# Substitutions in a nanobody designed against a DUF1844 protein

## The starting design

The starting design is a nanobody (VHH) modelled against a DUF1844 domain-containing protein from the FCB group of bacteria, possibly one domain of the full protein. Its CDR loops lie across a mainly helical surface, and its framework reaches the target's acidic C-terminal region. All structures and binding outcomes described here are computed, not measured.

Target sequence: MAEETLSNEQQTELLFMQLVMMFQGMAMQQLGKVMNPMTQKVERDLGQAKNFIDLLSMLEAKTKGNLTDNEEKLLQQSLFDLRMNYVDEMKKADSPEESSESAENAEPKAPADTEETTESETTEGEDSAS

Starting nanobody sequence: QVQLVESGGGLVQAGGTLKLSCAASGSTSSINLMAWYRQAPGKQRELVAEITVYGEIEYADSVKGRFTISKDNAENTLYLRMNSLKPEDTAVYYCKARSIRGSRITDYWGQGTQVTVSS

A model of the two together, with the target as the first chain:
Amino acid sequence: MAEETLSNEQQTELLFMQLVMMFQGMAMQQLGKVMNPMTQKVERDLGQAKNFIDLLSMLEAKTKGNLTDNEEKLLQQSLFDLRMNYVDEMKKADSPEESSESAENAEPKAPADTEETTESETTEGEDSAS
Amino acid sequence: QVQLVESGGGLVQAGGTLKLSCAASGSTSSINLMAWYRQAPGKQRELVAEITVYGEIEYADSVKGRFTISKDNAENTLYLRMNSLKPEDTAVYYCKARSIRGSRITDYWGQGTQVTVSS
């Protein structure tokens, strides 16, 4: 007998919260906090993690003043937690992850220009051929 | 590739004020943390202050309340306002930027600017 009795507003709230939780999960996976059960490996790509966090930040900005209390609380909590985790993870690496470097680091280094090749931003415009 | 150029160092009397600047250029959109470090003669390089892409700030205990870090995102310029300077603050001050691209983390450093605080 208990039919679906959610109001239109409650249904919209659930969909919004599902969207937030989806991006939170994707960000947490790329922060290395959630293991892929099929590979038994933790994937960690801080650039991708930041992209998902940035999407949630954009969502917060575009929905300002138009969220229920539950929606706003979830989004704010998710962003706070994700940003803290992101900062923590990006600070764990004192230098490139060459592993043995921790013995004598923290010095100004000669430039290593070859590292720039994976920039997918505006420079993507046209570096790859050159 | 990110290039950092510090400026604003110099000689100042104890109790004085200085403002350091660090101009970032190149692939600056990938910068997720900027920081000031310093190295006094005969000492190890130490963190002074840092600011993240999310505006979270941390200071070394020795400078809390006296130094203020800030960043102008439009100019890609990091600042350190140093008030109530002490002879112990004498050091070369270095700007650091941490860049994140995919899974790669790269640190860039400036050449440093000398700050000398006379008693």

Numbering is sequential along each chain, not by an antibody scheme. In CDR1, Asn32 hydrogen-bonds to target Tyr86, and Leu33 rests on target Met90 and Lys91. In CDR2, Glu50 and Glu58 form salt bridges with target Lys91, Thr52 meets target Val87 and Met90, and Tyr54 lies against target Arg83 and Tyr86. In CDR3, Arg98 hydrogen-bonds to the backbone of target Met90 and Ala93, while Ile100 and Gly102 meet target Leu46 and Gly47, respectively.

Each variant is built on, and compared with, the best design so far. All substitutions are in the binder.

## p.Asn32Gln + p.Glu50Asp

Lengthening residue 32 and shortening residue 50 gives a predicted gain. Gln32 keeps the hydrogen bond to target Tyr86 and the contact with Met90, while binder Tyr54 takes over its contact with target Lys50 as the nanobody shifts. Asp50 preserves the salt bridge to target Lys91. The chemistry is conserved, so the benefit may come from better spacing at either position. Both substitutions are carried forward.

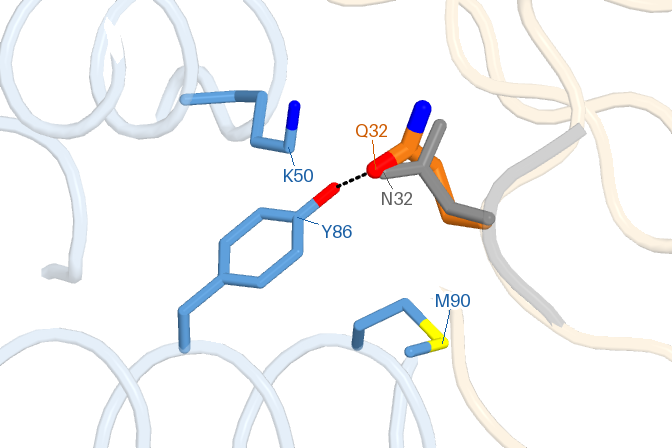
p.Asn32Gln beside target Lys50, Tyr86 and Met90, with the old binder overlaid on the new pose; old side chains are gray, new ones orange and target residues blue. These views use one predicted model apiece and draw its polar contacts as dashes; the discussion ignores those that don't recur across predictions.

## p.Leu33Asp + p.Ser103Asp

With these two aspartates, the variant is predicted to bind more weakly. Leu33 lay against target Met90 and Lys91, whereas Asp33 only grazes Met90. Asp103 keeps serine's contact with target Asp45 and adds a salt bridge to Arg44 and a hydrogen bond to the Leu46 backbone. However, binder Asp50 loses its salt bridge, and Thr52 and Ile100 leave target Met90. The new contacts apparently do not make up for these losses, and neither substitution is kept.

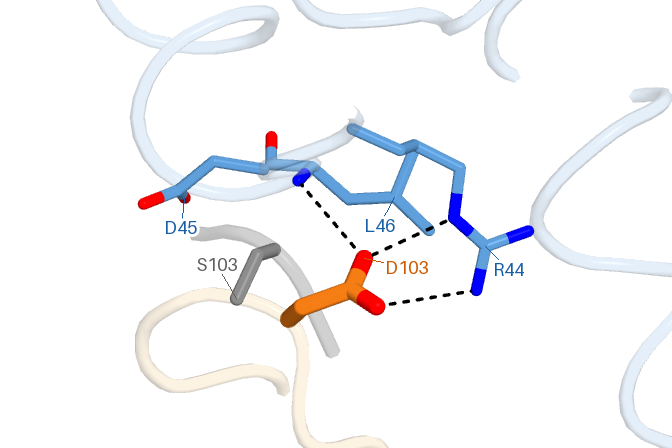
p.Ser103Asp with target Arg44, Asp45 and Leu46.

## p.Arg98Ser + p.Tyr108His

This CDR3 pair produces a large predicted loss. Arg98 hydrogen-bonded to the backbone of target Met90, but the much shorter serine only brushes Met90 and Asp94. Neither tyrosine nor histidine at binder position 108 touches the target consistently, so losing arginine's reach is the likelier cause. The pair is dropped.

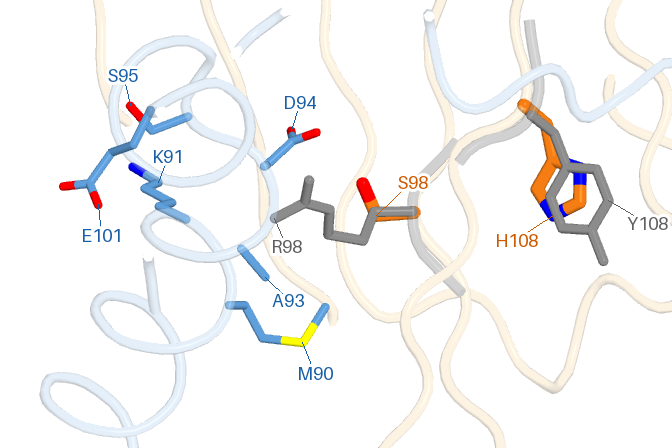
p.Arg98Ser + p.Tyr108His near target Met90, Lys91, Ala93 and Asp94.

## p.Tyr54Phe + p.Glu56Asn

The variant with these CDR2 substitutions is predicted to bind more tightly. Phe54 retains tyrosine's contacts with target Lys50, Arg83 and Tyr86, and exchanges Val87 for Ile53. A ring without a hydroxyl may better suit this pocket of nonpolar groups and long side-chain stems. Asn56 removes a negative charge and lightly touches target Val87, where glutamate had no lasting contact. Their contributions cannot be separated, and both join the best design so far.

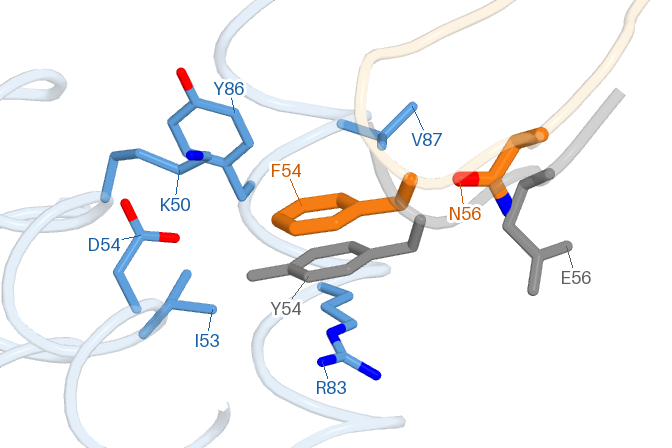
p.Tyr54Phe + p.Glu56Asn among target Lys50, Ile53, Arg83, Tyr86 and Val87.

## p.Thr52Leu + p.Ser103Ala

This combination underperforms in silico by a wide margin. Leu52 keeps threonine's contacts with target Val87 and Met90 and extends to Lys91, but the nanobody moves and its Gln32 no longer rests against target Tyr86. Ala103 only skims target Arg44 and Asp45, where serine sat against Asp45. Extra bulk at 52 or the missing hydroxyl at 103 could be responsible, and neither is retained.

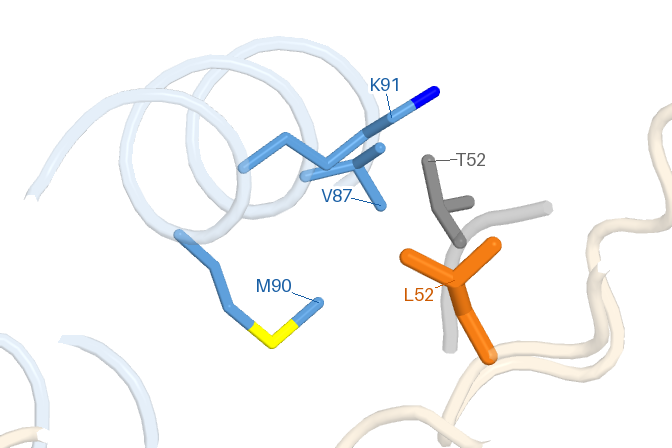
p.Thr52Leu with target Val87, Met90 and Lys91.

## p.Thr52Glu + p.Asp107Glu

Glutamate at both positions makes the nanobody far less likely to bind, by the model. No reliable binding arrangement emerges, so the new contacts are unknown. Glu52 would bring a charge to nonpolar target Val87 and Met90, while Glu107 would preserve aspartate's like charge near target Asp94. The variant is set aside.

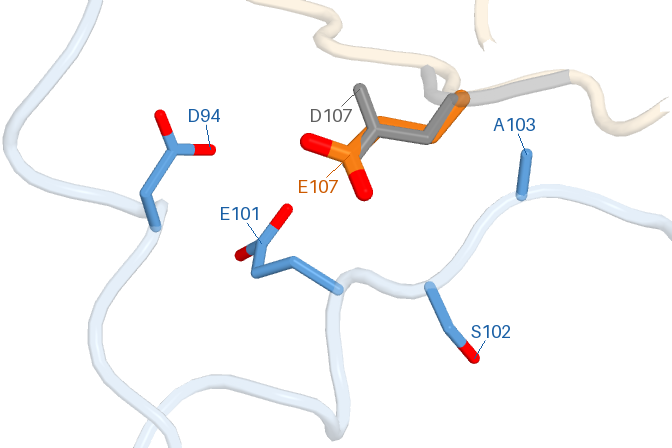
p.Asp107Glu, overlaid on the earlier pose, near target Asp94, Glu101, Ser102 and Ala103.

## p.Arg98Glu + p.Tyr108Ser

A large predicted loss follows these substitutions, which are discarded. In the best design so far, Arg98 hydrogen-bonds to the backbone of target Met90 and Ala93 and forms a salt bridge with Asp94, while Tyr108 has no stable contact. Glutamate cannot donate those hydrogen bonds and would be expected to repel target Asp94, although the variant's position is too uncertain to confirm this.

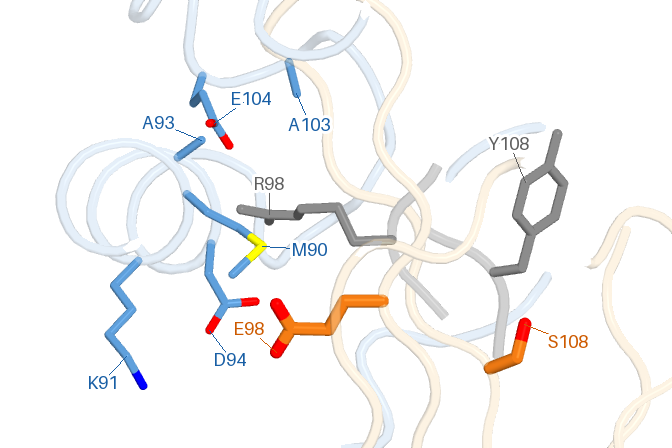
p.Arg98Glu + p.Tyr108Ser near target Met90, Lys91, Ala93 and Asp94.

## p.Gln32Val + p.Tyr108Phe

This more hydrophobic variant is predicted to bind worse. Val32 touches target Lys50, Tyr86 and Met90, as glutamine does in the best design so far, but cannot hydrogen-bond to Tyr86. Binder Phe54 also loses target Lys50. Since residue 108 still has no steady contact, the missing hydrogen bond is a plausible cause. Gln32 and Tyr108 stay.

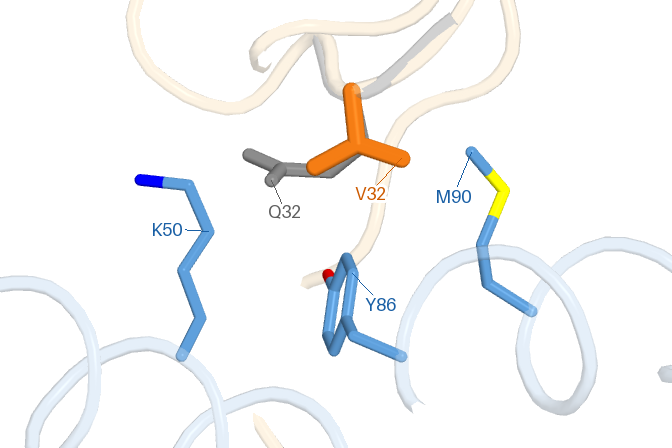
p.Gln32Val beside target Lys50, Tyr86 and Met90, with the old binder overlaid on the new pose.

## p.Phe54Ile + p.Ile105Val

Together these substitutions are predicted to bind much more weakly, and the model cannot place the nanobody with confidence. Phe54 spanned target Lys50, Ile53, Arg83 and Tyr86, whereas Ile105 only brushed target Leu46 and Ala93. A branched aliphatic side chain may be unable to cover the surface that the flat ring did. Neither change is adopted.

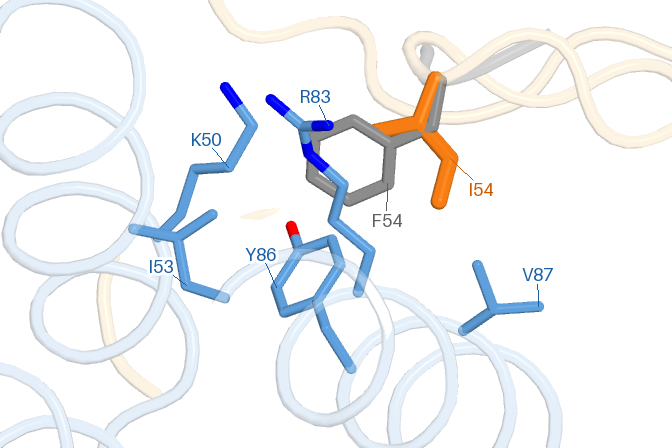
p.Phe54Ile, overlaid on the earlier pose, among target Lys50, Ile53, Arg83, Tyr86 and Val87.

## p.Asp50Gly + p.Arg98Gln

The result is a large predicted loss, with no dependable model of the complex. Glycine removes the carboxylate that paired with target Lys91. Glutamine can donate hydrogen bonds, but lacks the charge that paired arginine with target Asp94. Either missing salt bridge could matter, and both charged residues are kept.

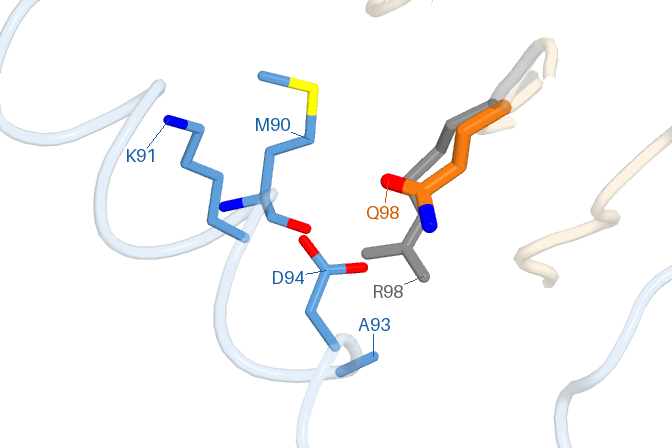
p.Arg98Gln, overlaid on the earlier pose, near target Met90, Lys91, Ala93 and Asp94.

## p.Ser103Val + p.Asp107Tyr

This variant is far less likely to bind, by the model, and is dropped. Its placement is unresolved. Valine replaces a small polar residue that sat against target Asp45, while tyrosine removes the like charge near target Asp94 but adds considerable bulk. Any relief of repulsion seems to be outweighed, though the contacts do not show by what.

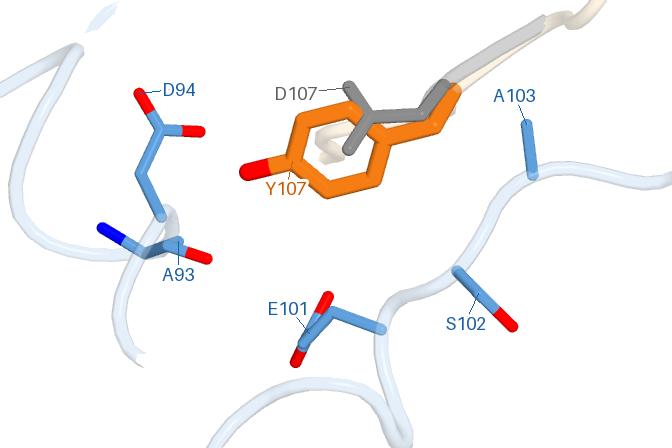
p.Asp107Tyr, overlaid on the earlier pose, near target Ala93, Asp94 and Glu101.

## p.Gly102Arg + p.Ile105Val

These CDR3 substitutions underperform in silico. Arg102 preserves glycine's backbone hydrogen bond to target Gly47, but its side chain finds no partner. Val105 loses isoleucine's light contact with target Leu46 and Ala93, and binder Ser103 leaves target Asp45. The loop may sit less closely as a result, and the pair is not carried forward.

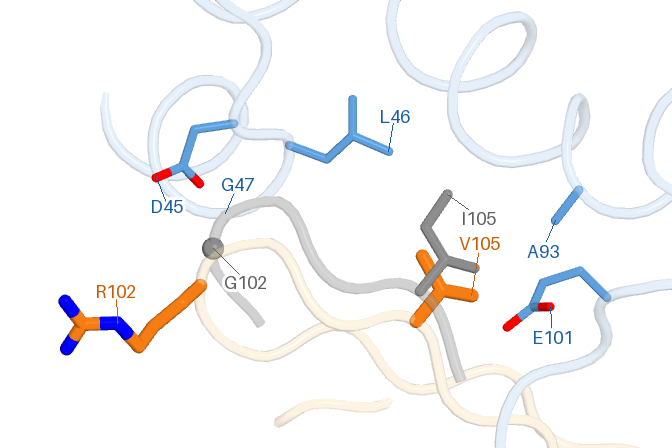
p.Gly102Arg + p.Ile105Val with target Asp45, Leu46, Gly47 and Ala93.

## p.Leu33Ala + p.Phe54Leu

Shrinking both side chains gives a variant predicted to bind far worse, without a trustworthy docked position. Alanine probably cannot replace leucine's contact with target Met90 and Lys91. Leu54, like Ile54 before it, lacks the ring that lay among target Lys50, Ile53, Arg83 and Tyr86, so hydrophobicity alone may not suffice there. Both changes are discarded.

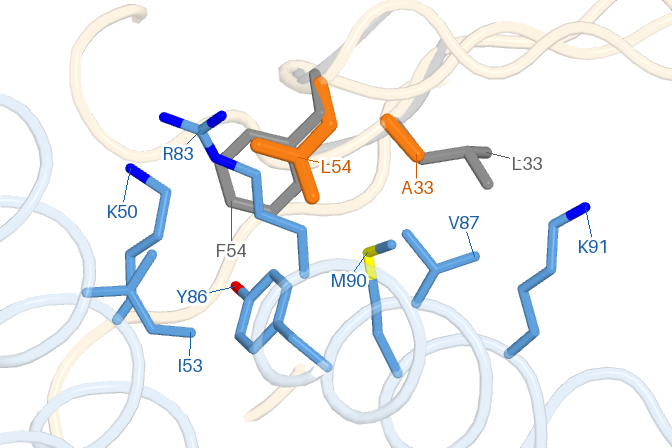
p.Leu33Ala + p.Phe54Leu, overlaid on the earlier pose, near target Lys50, Ile53, Arg83, Tyr86, Met90 and Lys91.

## p.Arg98Asn + p.Tyr108Phe

The predicted loss for this pair is large. Asn98 hydrogen-bonds to target Asp94, but gives up arginine's salt bridge and its bonds to the Met90 and Ala93 backbone. Binder Thr52 also leaves target Met90, and Phe108 has no lasting contact. A short neutral amide appears to be a poor stand-in for arginine, and the best design so far is unchanged.

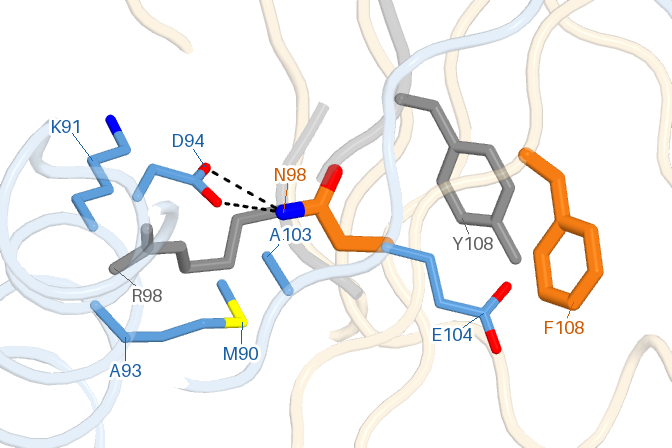
p.Arg98Asn + p.Tyr108Phe near target Met90, Lys91, Ala93 and Asp94.

## p.Phe54Trp + p.Asp107Tyr

With these larger aromatic residues, the nanobody is predicted to bind much more weakly, and no credible complex is obtained. Tryptophan may be too large for the space between target Lys50, Ile53, Arg83 and Tyr86. However, Tyr107, which replaces the aspartate near target Asp94, also accompanied an earlier large predicted loss and could be responsible. Neither is kept.

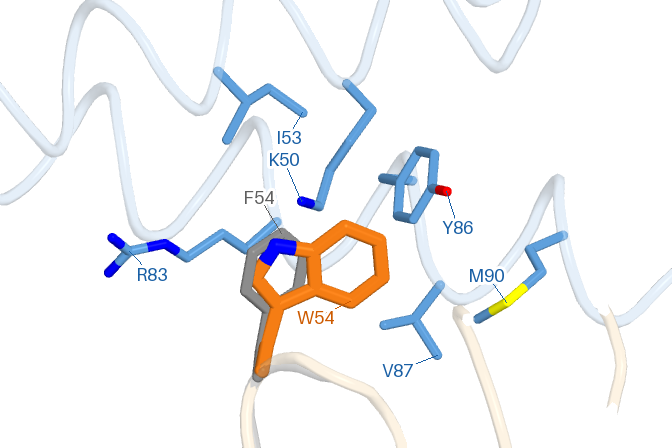
p.Phe54Trp, overlaid on the earlier pose, among target Lys50, Ile53, Arg83, Tyr86 and Val87.

## p.Thr52Lys + p.Asp107Arg

Introducing these positive charges causes a large predicted loss and leaves the binding geometry undetermined. Arg107 could in principle attract target Asp94. Lys52, though, would put a long charged chain against target Val87 and Met90, close to the positive Lys91. As with leucine and glutamate, the site may not accommodate more than threonine. The variant is dropped.

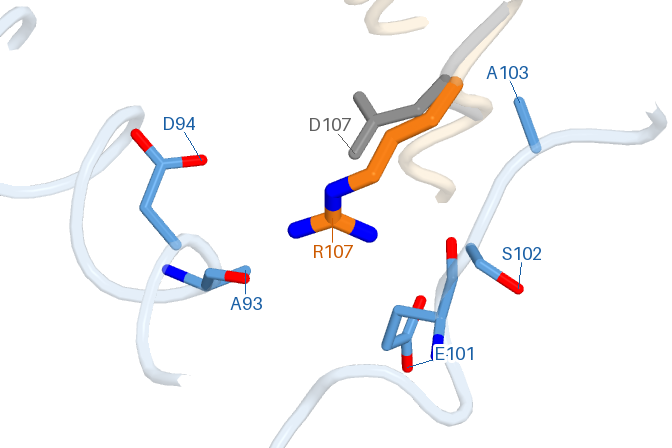
p.Asp107Arg, overlaid on the earlier pose, near target Ala93, Asp94 and Glu101.

## p.Ile100Arg + p.Gly102Ala

This variant underperforms heavily in silico and is not retained. Ile100 bridged target Leu46 and Met90, whereas arginine touches Leu46 and Gly47. Ala102 loses the backbone hydrogen bond to target Gly47. Binder Leu33 and Thr52 also leave target Met90, and Ser103 leaves Asp45. Because Arg102 kept that backbone bond earlier, a side chain at 102 need not break it, and Arg100 may be displacing the loop.

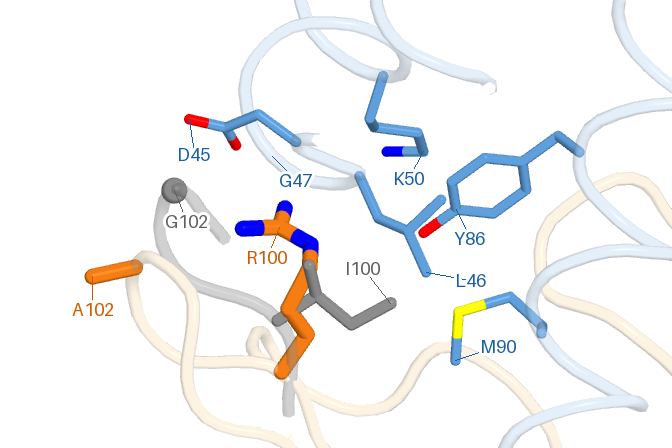
p.Ile100Arg + p.Gly102Ala with target Leu46, Gly47, Lys50 and Met90.

## p.Gln32Val + p.Ile105Ala

This pair is predicted to bind far worse and is also dropped. Val32 again keeps the nonpolar contacts but loses the hydrogen bond to target Tyr86, and Ala105 no longer brushes target Leu46 or Ala93. Binder Phe54, Ile100 and Ser103 lose target Lys50, Met90 and Asp45, respectively. The predicted loss exceeds that of Val32 with Phe108, hinting that Ile105 supports CDR3 despite its slight contact.

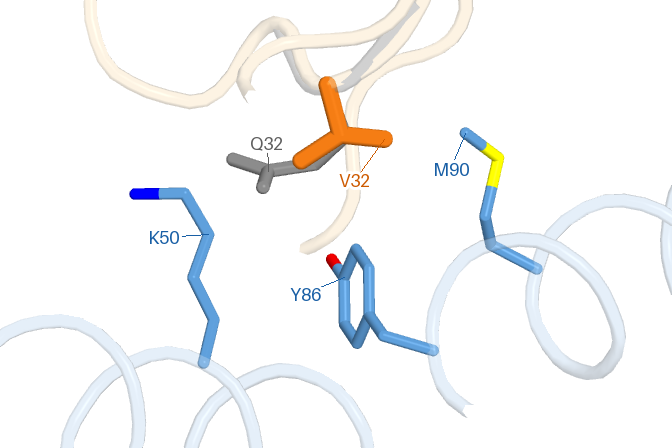
p.Gln32Val near target Lys50, Tyr86 and Met90, with the old binder overlaid on the new pose.

## The resulting design

The best design overall carries p.Asn32Gln + p.Glu50Asp + p.Tyr54Phe + p.Glu56Asn. It is predicted to bind better than the starting design, with moderate confidence in the modelled interface.

Final nanobody sequence: QVQLVESGGGLVQAGGTLKLSCAASGSTSSIQLMAWYRQAPGKQRELVADITVFGNIEYADSVKGRFTISKDNAENTLYLRMNSLKPEDTAVYYCKARSIRGSRITDYWGQGTQVTVSS

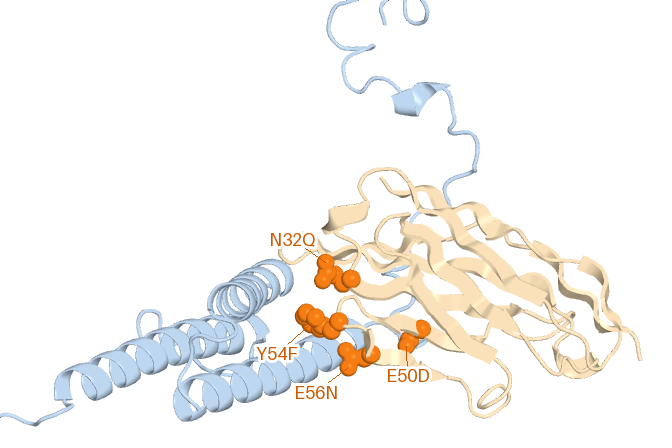
The whole final complex, with the target pale blue, the binder pale orange and the side chains that differ from the start shown as orange spheres.

## What the target wants from a binder

Since all substitutions came in pairs, preferences at single positions are inferences. The predictions favor close coverage of target Met90 by binder Gln32, Leu33, Thr52 and Ile100. That means an amide at 32 that also hydrogen-bonds to target Tyr86, aliphatic side chains at 33 and 100, and a compact residue at 52. At 54 they favor a phenyl ring among target Lys50, Ile53, Arg83 and Tyr86.

Around this core, the predictions favor complementary charges: binder Asp50 and Glu58 for target Lys91, and binder Lys96 and Arg98 for target Asp94. Arginine at 98 also reaches the target backbone, and every variant replacing it shows a large predicted loss. At the CDR3 tip, binder Gly102 and Ser103 suit the target's Asp45 to Gly47 segment.

The changes to avoid, by these predictions, are charges at the nonpolar positions 33 and 100, longer side chains at 52, aliphatic residues at 54, loss of the hydrogen bond at 32, and trimming of Ile105. Binder Asp107 remains near the like charge of target Asp94, but no variant replacing it gives a predicted gain, so an apparent clash of charges is not enough to justify a substitution.